User: The target is a UPF0033 domain-containing protein from Rhodospirillales, possibly just one domain, and the binder is a nanobody.

Target: MTIEKKHFLDITADVCPMTFVKTRLLIEKMSSGENAEIRLVGAEPIENVPASVRELGHTVLKIEPEEQDSKSGDNIVHLLTIHKN

Starting nanobody: QVQLVESGGGSVQAGGSLRLSCAASGSTDSIDMMGWFRQAPGKEREGVAALLIGSGFKYYANSVKGRFTVSLDNAKNTVYLQMNSLKPEDTALYYCAALSFEGYEGYPGSDLNYWGQGTQVTVSA

Modelled complex:
């Protein structure tokens, strides 16, 4: 029996550079073709973590507020979905 | 448990150099990242430099790129921060940090962050 593997990272409590350090460490442990979800908050991570994923050669599938009725803003937790190429 | 001991802080004139050291001891085989943070009075703590142990990847804050260099001596479990061309705005309490990363399994709160007590760097005009 294999345990279903889920790639999930919560960096809402982290600040630069830990936000993308942990994202890079996550990607280094993933296999090609796998997806991950990353919880993040704040103007800097929302802009720079997806950019870092793309710079590493991987795909950002989506980034959206965690709550459906959330007002836009940097104080709202976002879910970033990435694909390791 | 991991203990981090910083050294090398002090006072220097602008344009000068300092080298910070951080020796790690204890259960160090699980450490995935070592790095440096700093906090100036009245400001939030910010990351300065980081080194990923497995890949050797290095990160630098934009404000220190080209002036600071992070490096690791695996035999001594010691990370260094070479600080050149120092400016008064580099004045801060500098902390060594280490990360034992477990987040790829999706377990909230499983990561372990270790911090030193800090070493003061003062750069006078």
């Amino acid at each position: 029996m294999t345990i279903e593997k889920k790639h999930f990272l919560d960096i809402t409590a982290d600040v630069c550079p830990m936000t993308f350090v942990k994202t890079r460490l996550l990607i280094e442990k993933m296999s090609s073709g796998e997806n991950a979800e990353i919880r993040l908050v704040g103007a800097e991570p929302i802009e720079n973590v997806p950019a870092s994923v793309r710079e590493l050669g991987h795909t950002v599938l989506k980034i959206e507020p965690e709550e459906q009725d959330s007002k836009s803003g940097d104080n709202i937790v976002h879910l970033l979905t990435i694909h390791k190429n | 448990q991991v203990q981090l001991v910083e050294s090398g802080g002090g006072s220097v004139q602008a344009g000068g150099s300092l080298r910070l050291s951080c020796a790690a001891s204890g259960s160090t085989d699980s450490i995935d990242m070592m790095g440096w943070f700093r906090q100036a009075p009245g400001k939030e703590r910010e990351g300065v430099a980081a080194l990923l142990i497995g890949s050797g990847f290095k990160y630098y804050a934009n404000s220190v790129k080209g002036r600071f260099t992070v490096s690791l001596d695996n035999a001594k479990n010691t990370v260094y921060l070479q600080m050149n061309s120092l400016k008064p705005e580099d004045t801060a309490l500098y902390y060594c940090a280490a990360l034992s990363f477990e987040g790829y399994e999706g377990y909230p709160g499983s990561d372990l962050n270790y911090w030193g007590q800090g070493t003061q760097v003062t750069v006078s005009a």

How does it sit?

Model: All structures and binding outcomes here come from computer prediction, not measurement. Numbering is sequential along each chain, not an antibody scheme.

The binder covers the target's helical stretch from P17 to K29. Its CDR1 residues D32 and M33 touch target L25, M18 and V21. In CDR2, L52, F57 and Y59 cover target P17, F20, V21, R24 and L25, while S55 hydrogen-bonds to target E28. In CDR3, F101 rests against target L9, K22, L25, L26 and K29, and D111 forms a salt bridge with target K22.

User: What does Y59L do, where the tyrosine touches target P17?

Model: Predicted affinity decreases. Leucine contacts target V21 instead, and probably covers the helix less well than a broad ring.

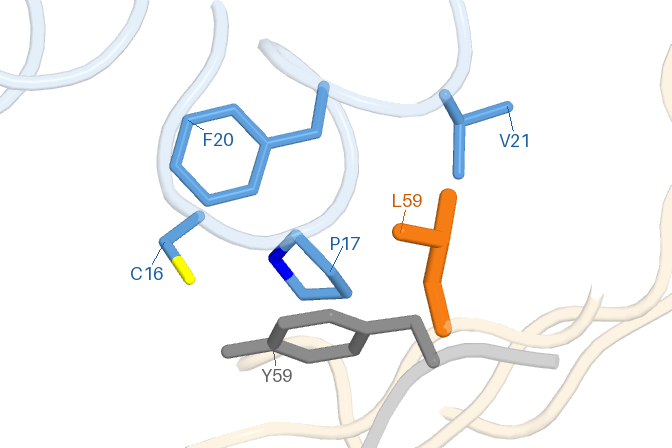
Y59L appears beside target C16, P17, F20 and V21, with the old side chain gray, the new orange and the target blue. These views use one predicted model apiece and draw its polar contacts as dashes; the text follows the consensus of the predictions, so the two can differ.

User: And G54R with G103L? G54, in CDR2, has no steady contact; G103, in CDR3, grazes target F8, L9 and L26.

Model: Predicted affinity is essentially unchanged. L103 reaches target H7 and K29, but R54 puts positive charge near that lysine, perhaps offsetting the gain.

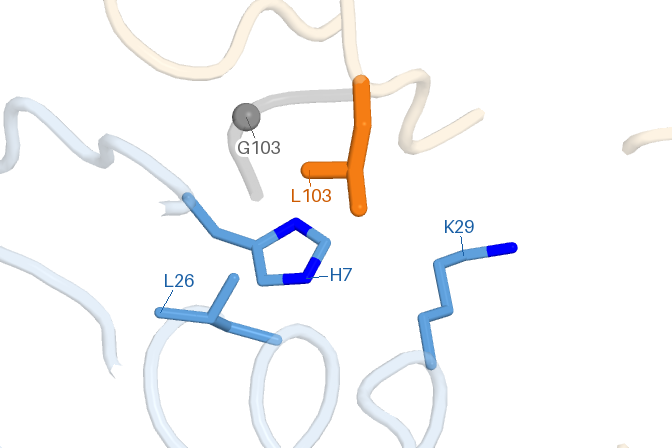
G103L is shown with target H7, L26 and K29, the old binder overlaid on the new pose.

User: What about A50R in CDR2 with E105D in CDR3? The original residues only brush target V21 and K5, respectively.

Model: The pair is predicted to impair binding severely, leaving no reliable pose. Arginine may crowd the nonpolar patch around target V21, though neither edit is tested alone.

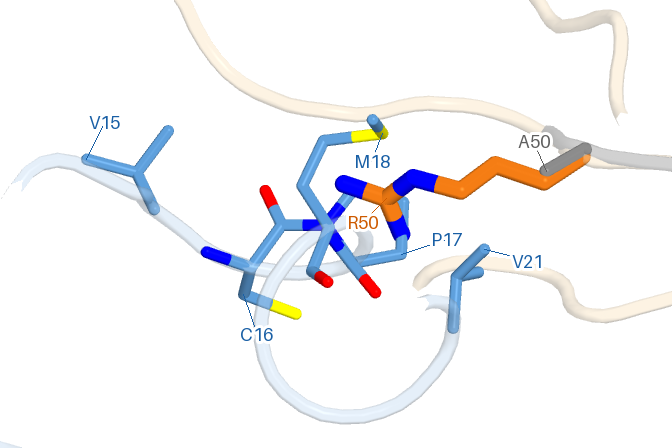
A50R is overlaid on the earlier pose, near target P17, M18 and V21.

User: Suppose G103L accompanies L52Y, replacing a leucine against target V21, R24 and L25?

Model: Predicted affinity decreases. Y52 keeps those neighbors and hydrogen-bonds to the target's V21 backbone, while L103 touches target H7, L26 and K29. Binder F101 loses target K22, but the contacts don't clearly explain the decline.

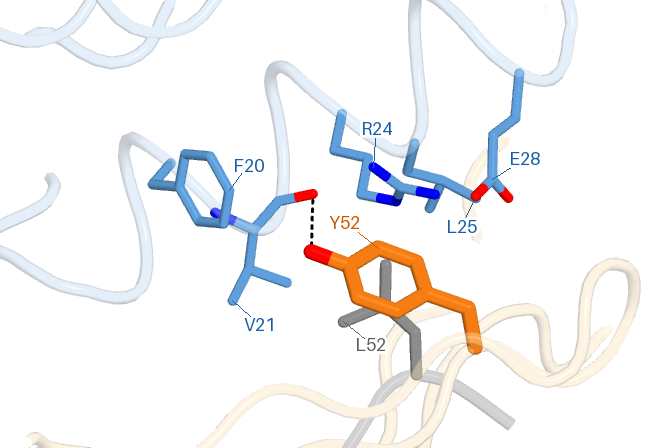
L52Y is shown with target V21, R24 and L25.

User: D32 lies against target L25. How does D32W fare?

Model: Predicted affinity decreases sharply, and the placement becomes uncertain. Tryptophan may be too bulky, and it removes a negative charge near target K29.

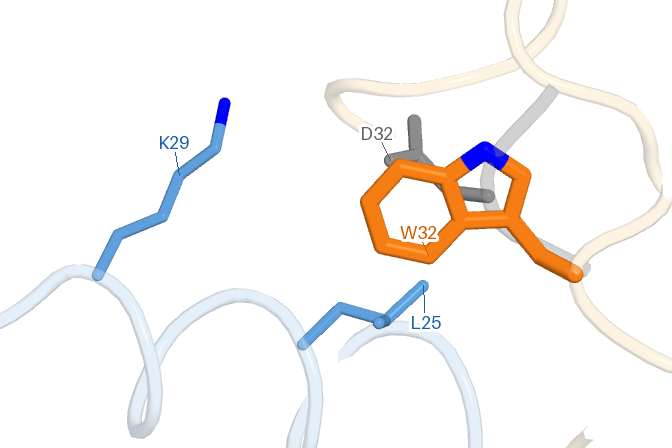
D32W appears with target L25 and K29.

User: And N113Y in CDR3, where asparagine hardly reaches target M18 and K22?

Model: It is predicted to improve binding, making this the best design so far. The ring settles against target M18, plausibly burying more of the nonpolar methionine. Binder Y59 also moves from target P17 to V21 and R24.

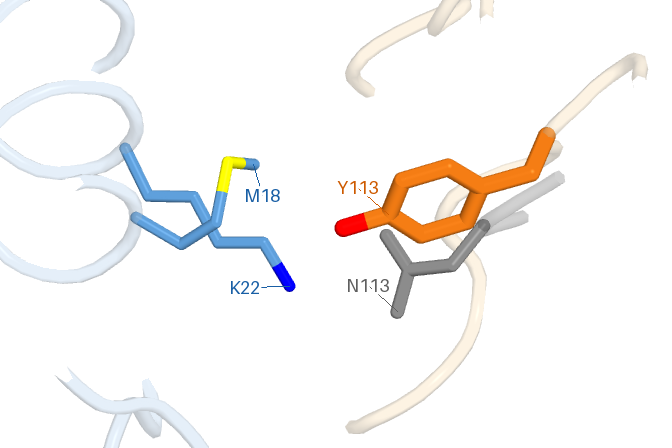
N113Y is shown with target M18 and K22.

User: On that design, what about F57E with G103L? F57 touches target R24, and G103 skims target F8.

Model: Predicted affinity increases, and both edits carry forward. E57 forms a salt bridge with target R24, L103 contacts target H7, L26 and K29, and binder G109 gains a backbone hydrogen bond with target F8. Charge pairing and added packing could both help, despite binder S55 losing its hydrogen bond.

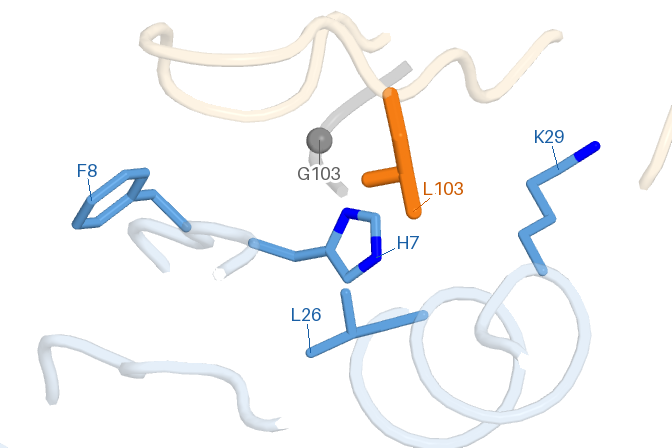
G103L is shown with target H7, F8, L26 and K29, the old binder overlaid on the new pose.

User: Y107, in CDR3, makes only glancing contact with target F8. What does Y107G do?

Model: Predicted affinity holds steady, so Y107 stays. Glycine is equally peripheral, suggesting the ring contributes little.

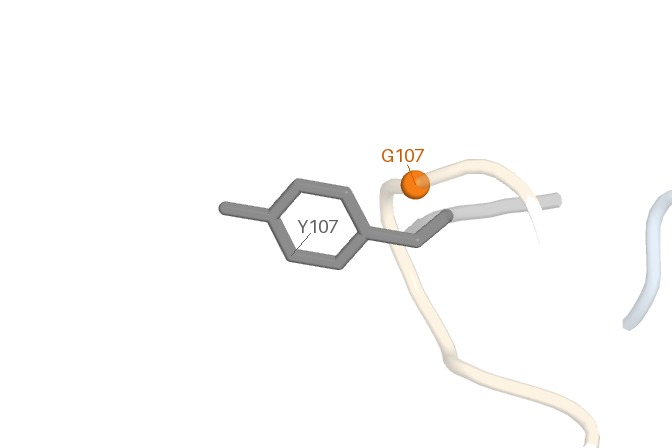
Y107G is shown with no target residue close enough to draw.

User: And Y59D, now that the tyrosine spans target F20, V21 and R24?

Model: The edit is predicted to impair binding. Aspartate keeps only target V21. As with leucine, the smaller side chain seems unable to replace the ring's coverage.

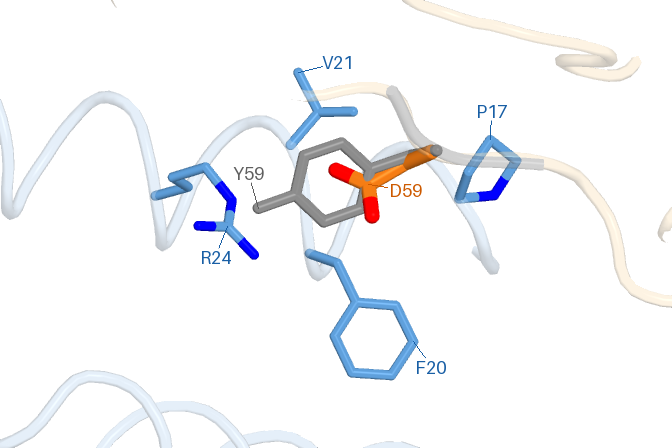
Y59D appears with target P17, F20, V21 and R24.

User: How about F101W with D111F? F101 contacts target L9, L25, L26 and K29; D111 pairs with target K22.

Model: There is no appreciable change in predicted affinity, and neither is kept. W101 preserves those contacts, while F111 touches target L9 and K22, perhaps compensating for the lost salt bridge.

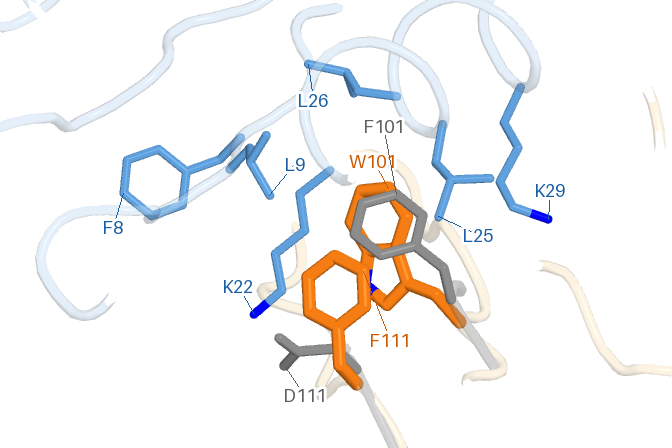
F101W and D111F are shown with target L9, K22, L25, L26 and K29.

User: D32 now touches target L25 and forms a salt bridge with target K29. What about D32L?

Model: A large decrease in affinity is predicted, with no dependable pose. Leucine and tryptophan both remove the carboxylate, so charge probably matters here beyond size.

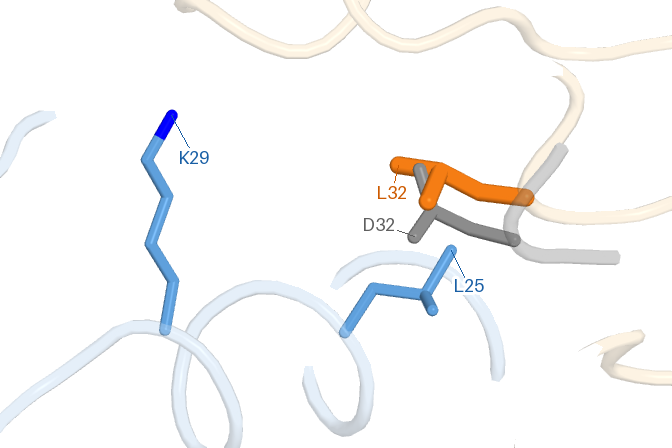
D32L appears with target L25 and K29.

User: And G54R with D111E? G54 scarcely reaches target E28, while D111 bridges to target K22.

Model: Together they are predicted to improve binding, giving the best design so far. R54 forms a salt bridge with target E28, though still near target K29, and E111 retains its pairing. The added bridge is a plausible cause, but these edits aren't separated.

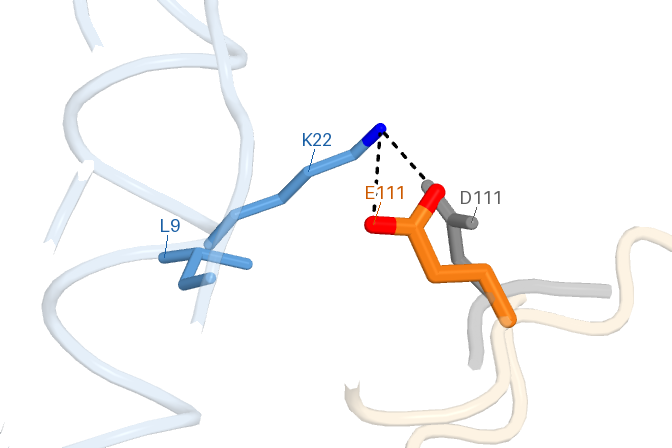
D111E is shown with target L9 and K22.

User: What of M33W with F101D? M33 touches target M18, and F101 sits among target L9, L25, L26 and K29.

Model: Predicted affinity decreases steeply, and no trustworthy pose emerges. Crowding at target M18 or charge among the leucines could be responsible.

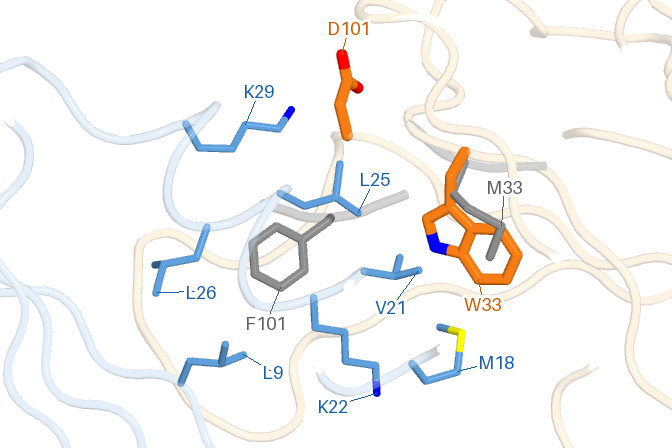
F101D and M33W are overlaid on the earlier pose, near target L9, M18, L25, L26 and K29.

User: What if F101D instead comes with R54G, replacing the arginine paired with target E28?

Model: This variant is also predicted to impair binding greatly. The pose shifts, G54 has no steady contact, and D101 trades its packing for a salt bridge with target K29. Binder L103 loses target H7 and L26. Earlier designs tolerated G54, making F101D the likelier cause.

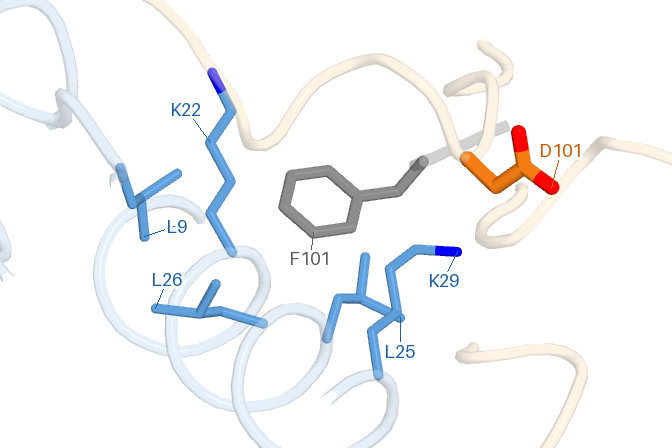
F101D appears with target L9, K22, L25, L26 and K29.

User: G106, in CDR3, just brushes target K6. What does G106Y do?

Model: Predicted affinity stays level, so G106 remains. Tyrosine adds packing and hydrogen bonds with target E4 and K6, but contacts near the chain's end may be too exposed to help.

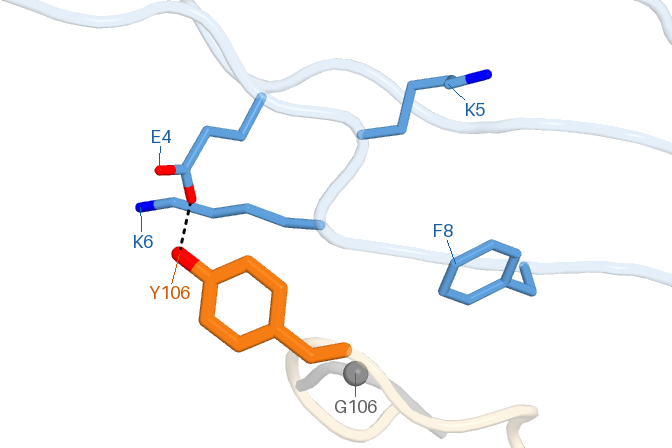
G106Y is shown with target E4, K5, K6 and F8.

User: And E111I, at the salt bridge with target K22?

Model: Predicted affinity is about the same, and E111 stays. Isoleucine still touches target K22, now joined by binder Y113, so packing may substitute for charge pairing.

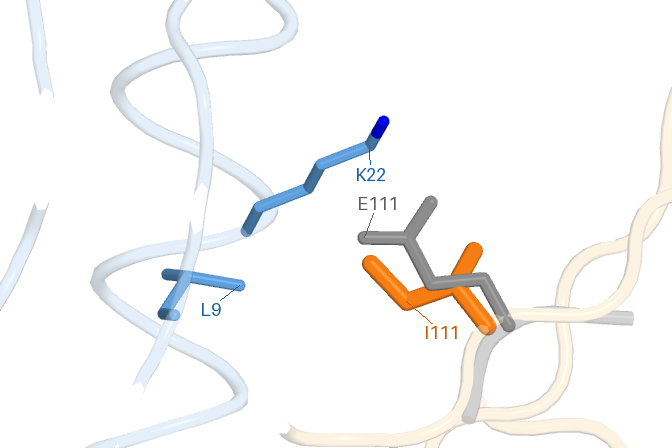
E111I appears with target L9 and K22.

User: How about D32E with L103W? D32 meets target L25 and K29; L103 touches target H7, L26 and K29.

Model: Predicted affinity decreases. E32 preserves its contacts, but W103 keeps only target L26. Binder R54 loses its salt bridge, and F101 loses target L26. Tryptophan may fit poorly, although the longer acid could contribute.

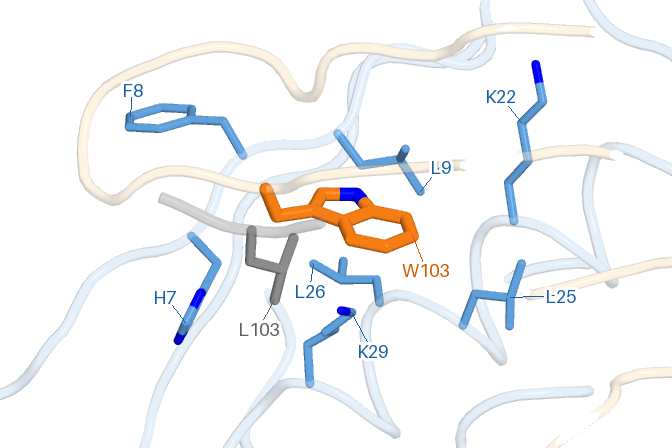
L103W is shown with target H7, L26 and K29.

User: Which design is best overall, and what does this target want?

Model: The best carries G54R, F57E, G103L, D111E and N113Y. Its predicted affinity increases greatly over the start, with a confidently modelled interface.

Final nanobody: QVQLVESGGGSVQAGGSLRLSCAASGSTDSIDMMGWFRQAPGKEREGVAALLIRSGEKYYANSVKGRFTVSLDNAKNTVYLQMNSLKPEDTALYYCAALSFELYEGYPGSELYYWGQGTQVTVSA

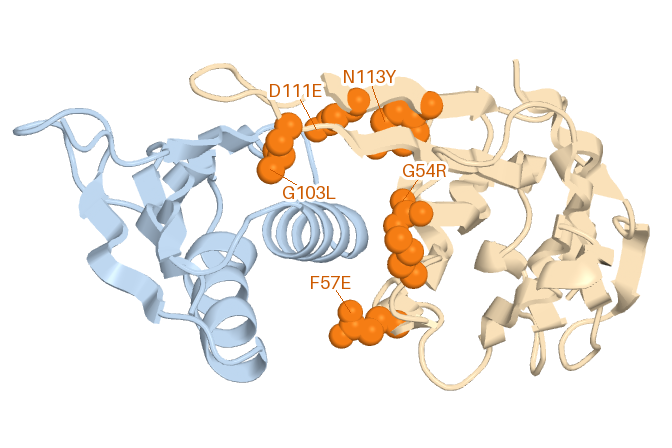
The final complex shows the target in pale blue, the binder in pale orange and the changed side chains as orange spheres.

The predictions favor nonpolar coverage bordered by complementary charges. On the binder, that means an aromatic at 101 against the target's leucines, Y59 over target F20, V21 and R24, and Y113 on target M18. Leucines at 52 and 103 complete the packing, with evidence only from paired edits.

Around that core, they favor D32 facing target K29 and, less certainly, E57 facing target R24 and R54 facing target E28. Binder position 111 accepts acidic or nonpolar side chains against target K22, while edits at 106 and 107 matter little.

They argue against hydrophobic replacements at binder position 32 and smaller side chains at 59. From paired edits, they also caution against aspartate at 101 and extra bulk at 33, 50, 52 or 103.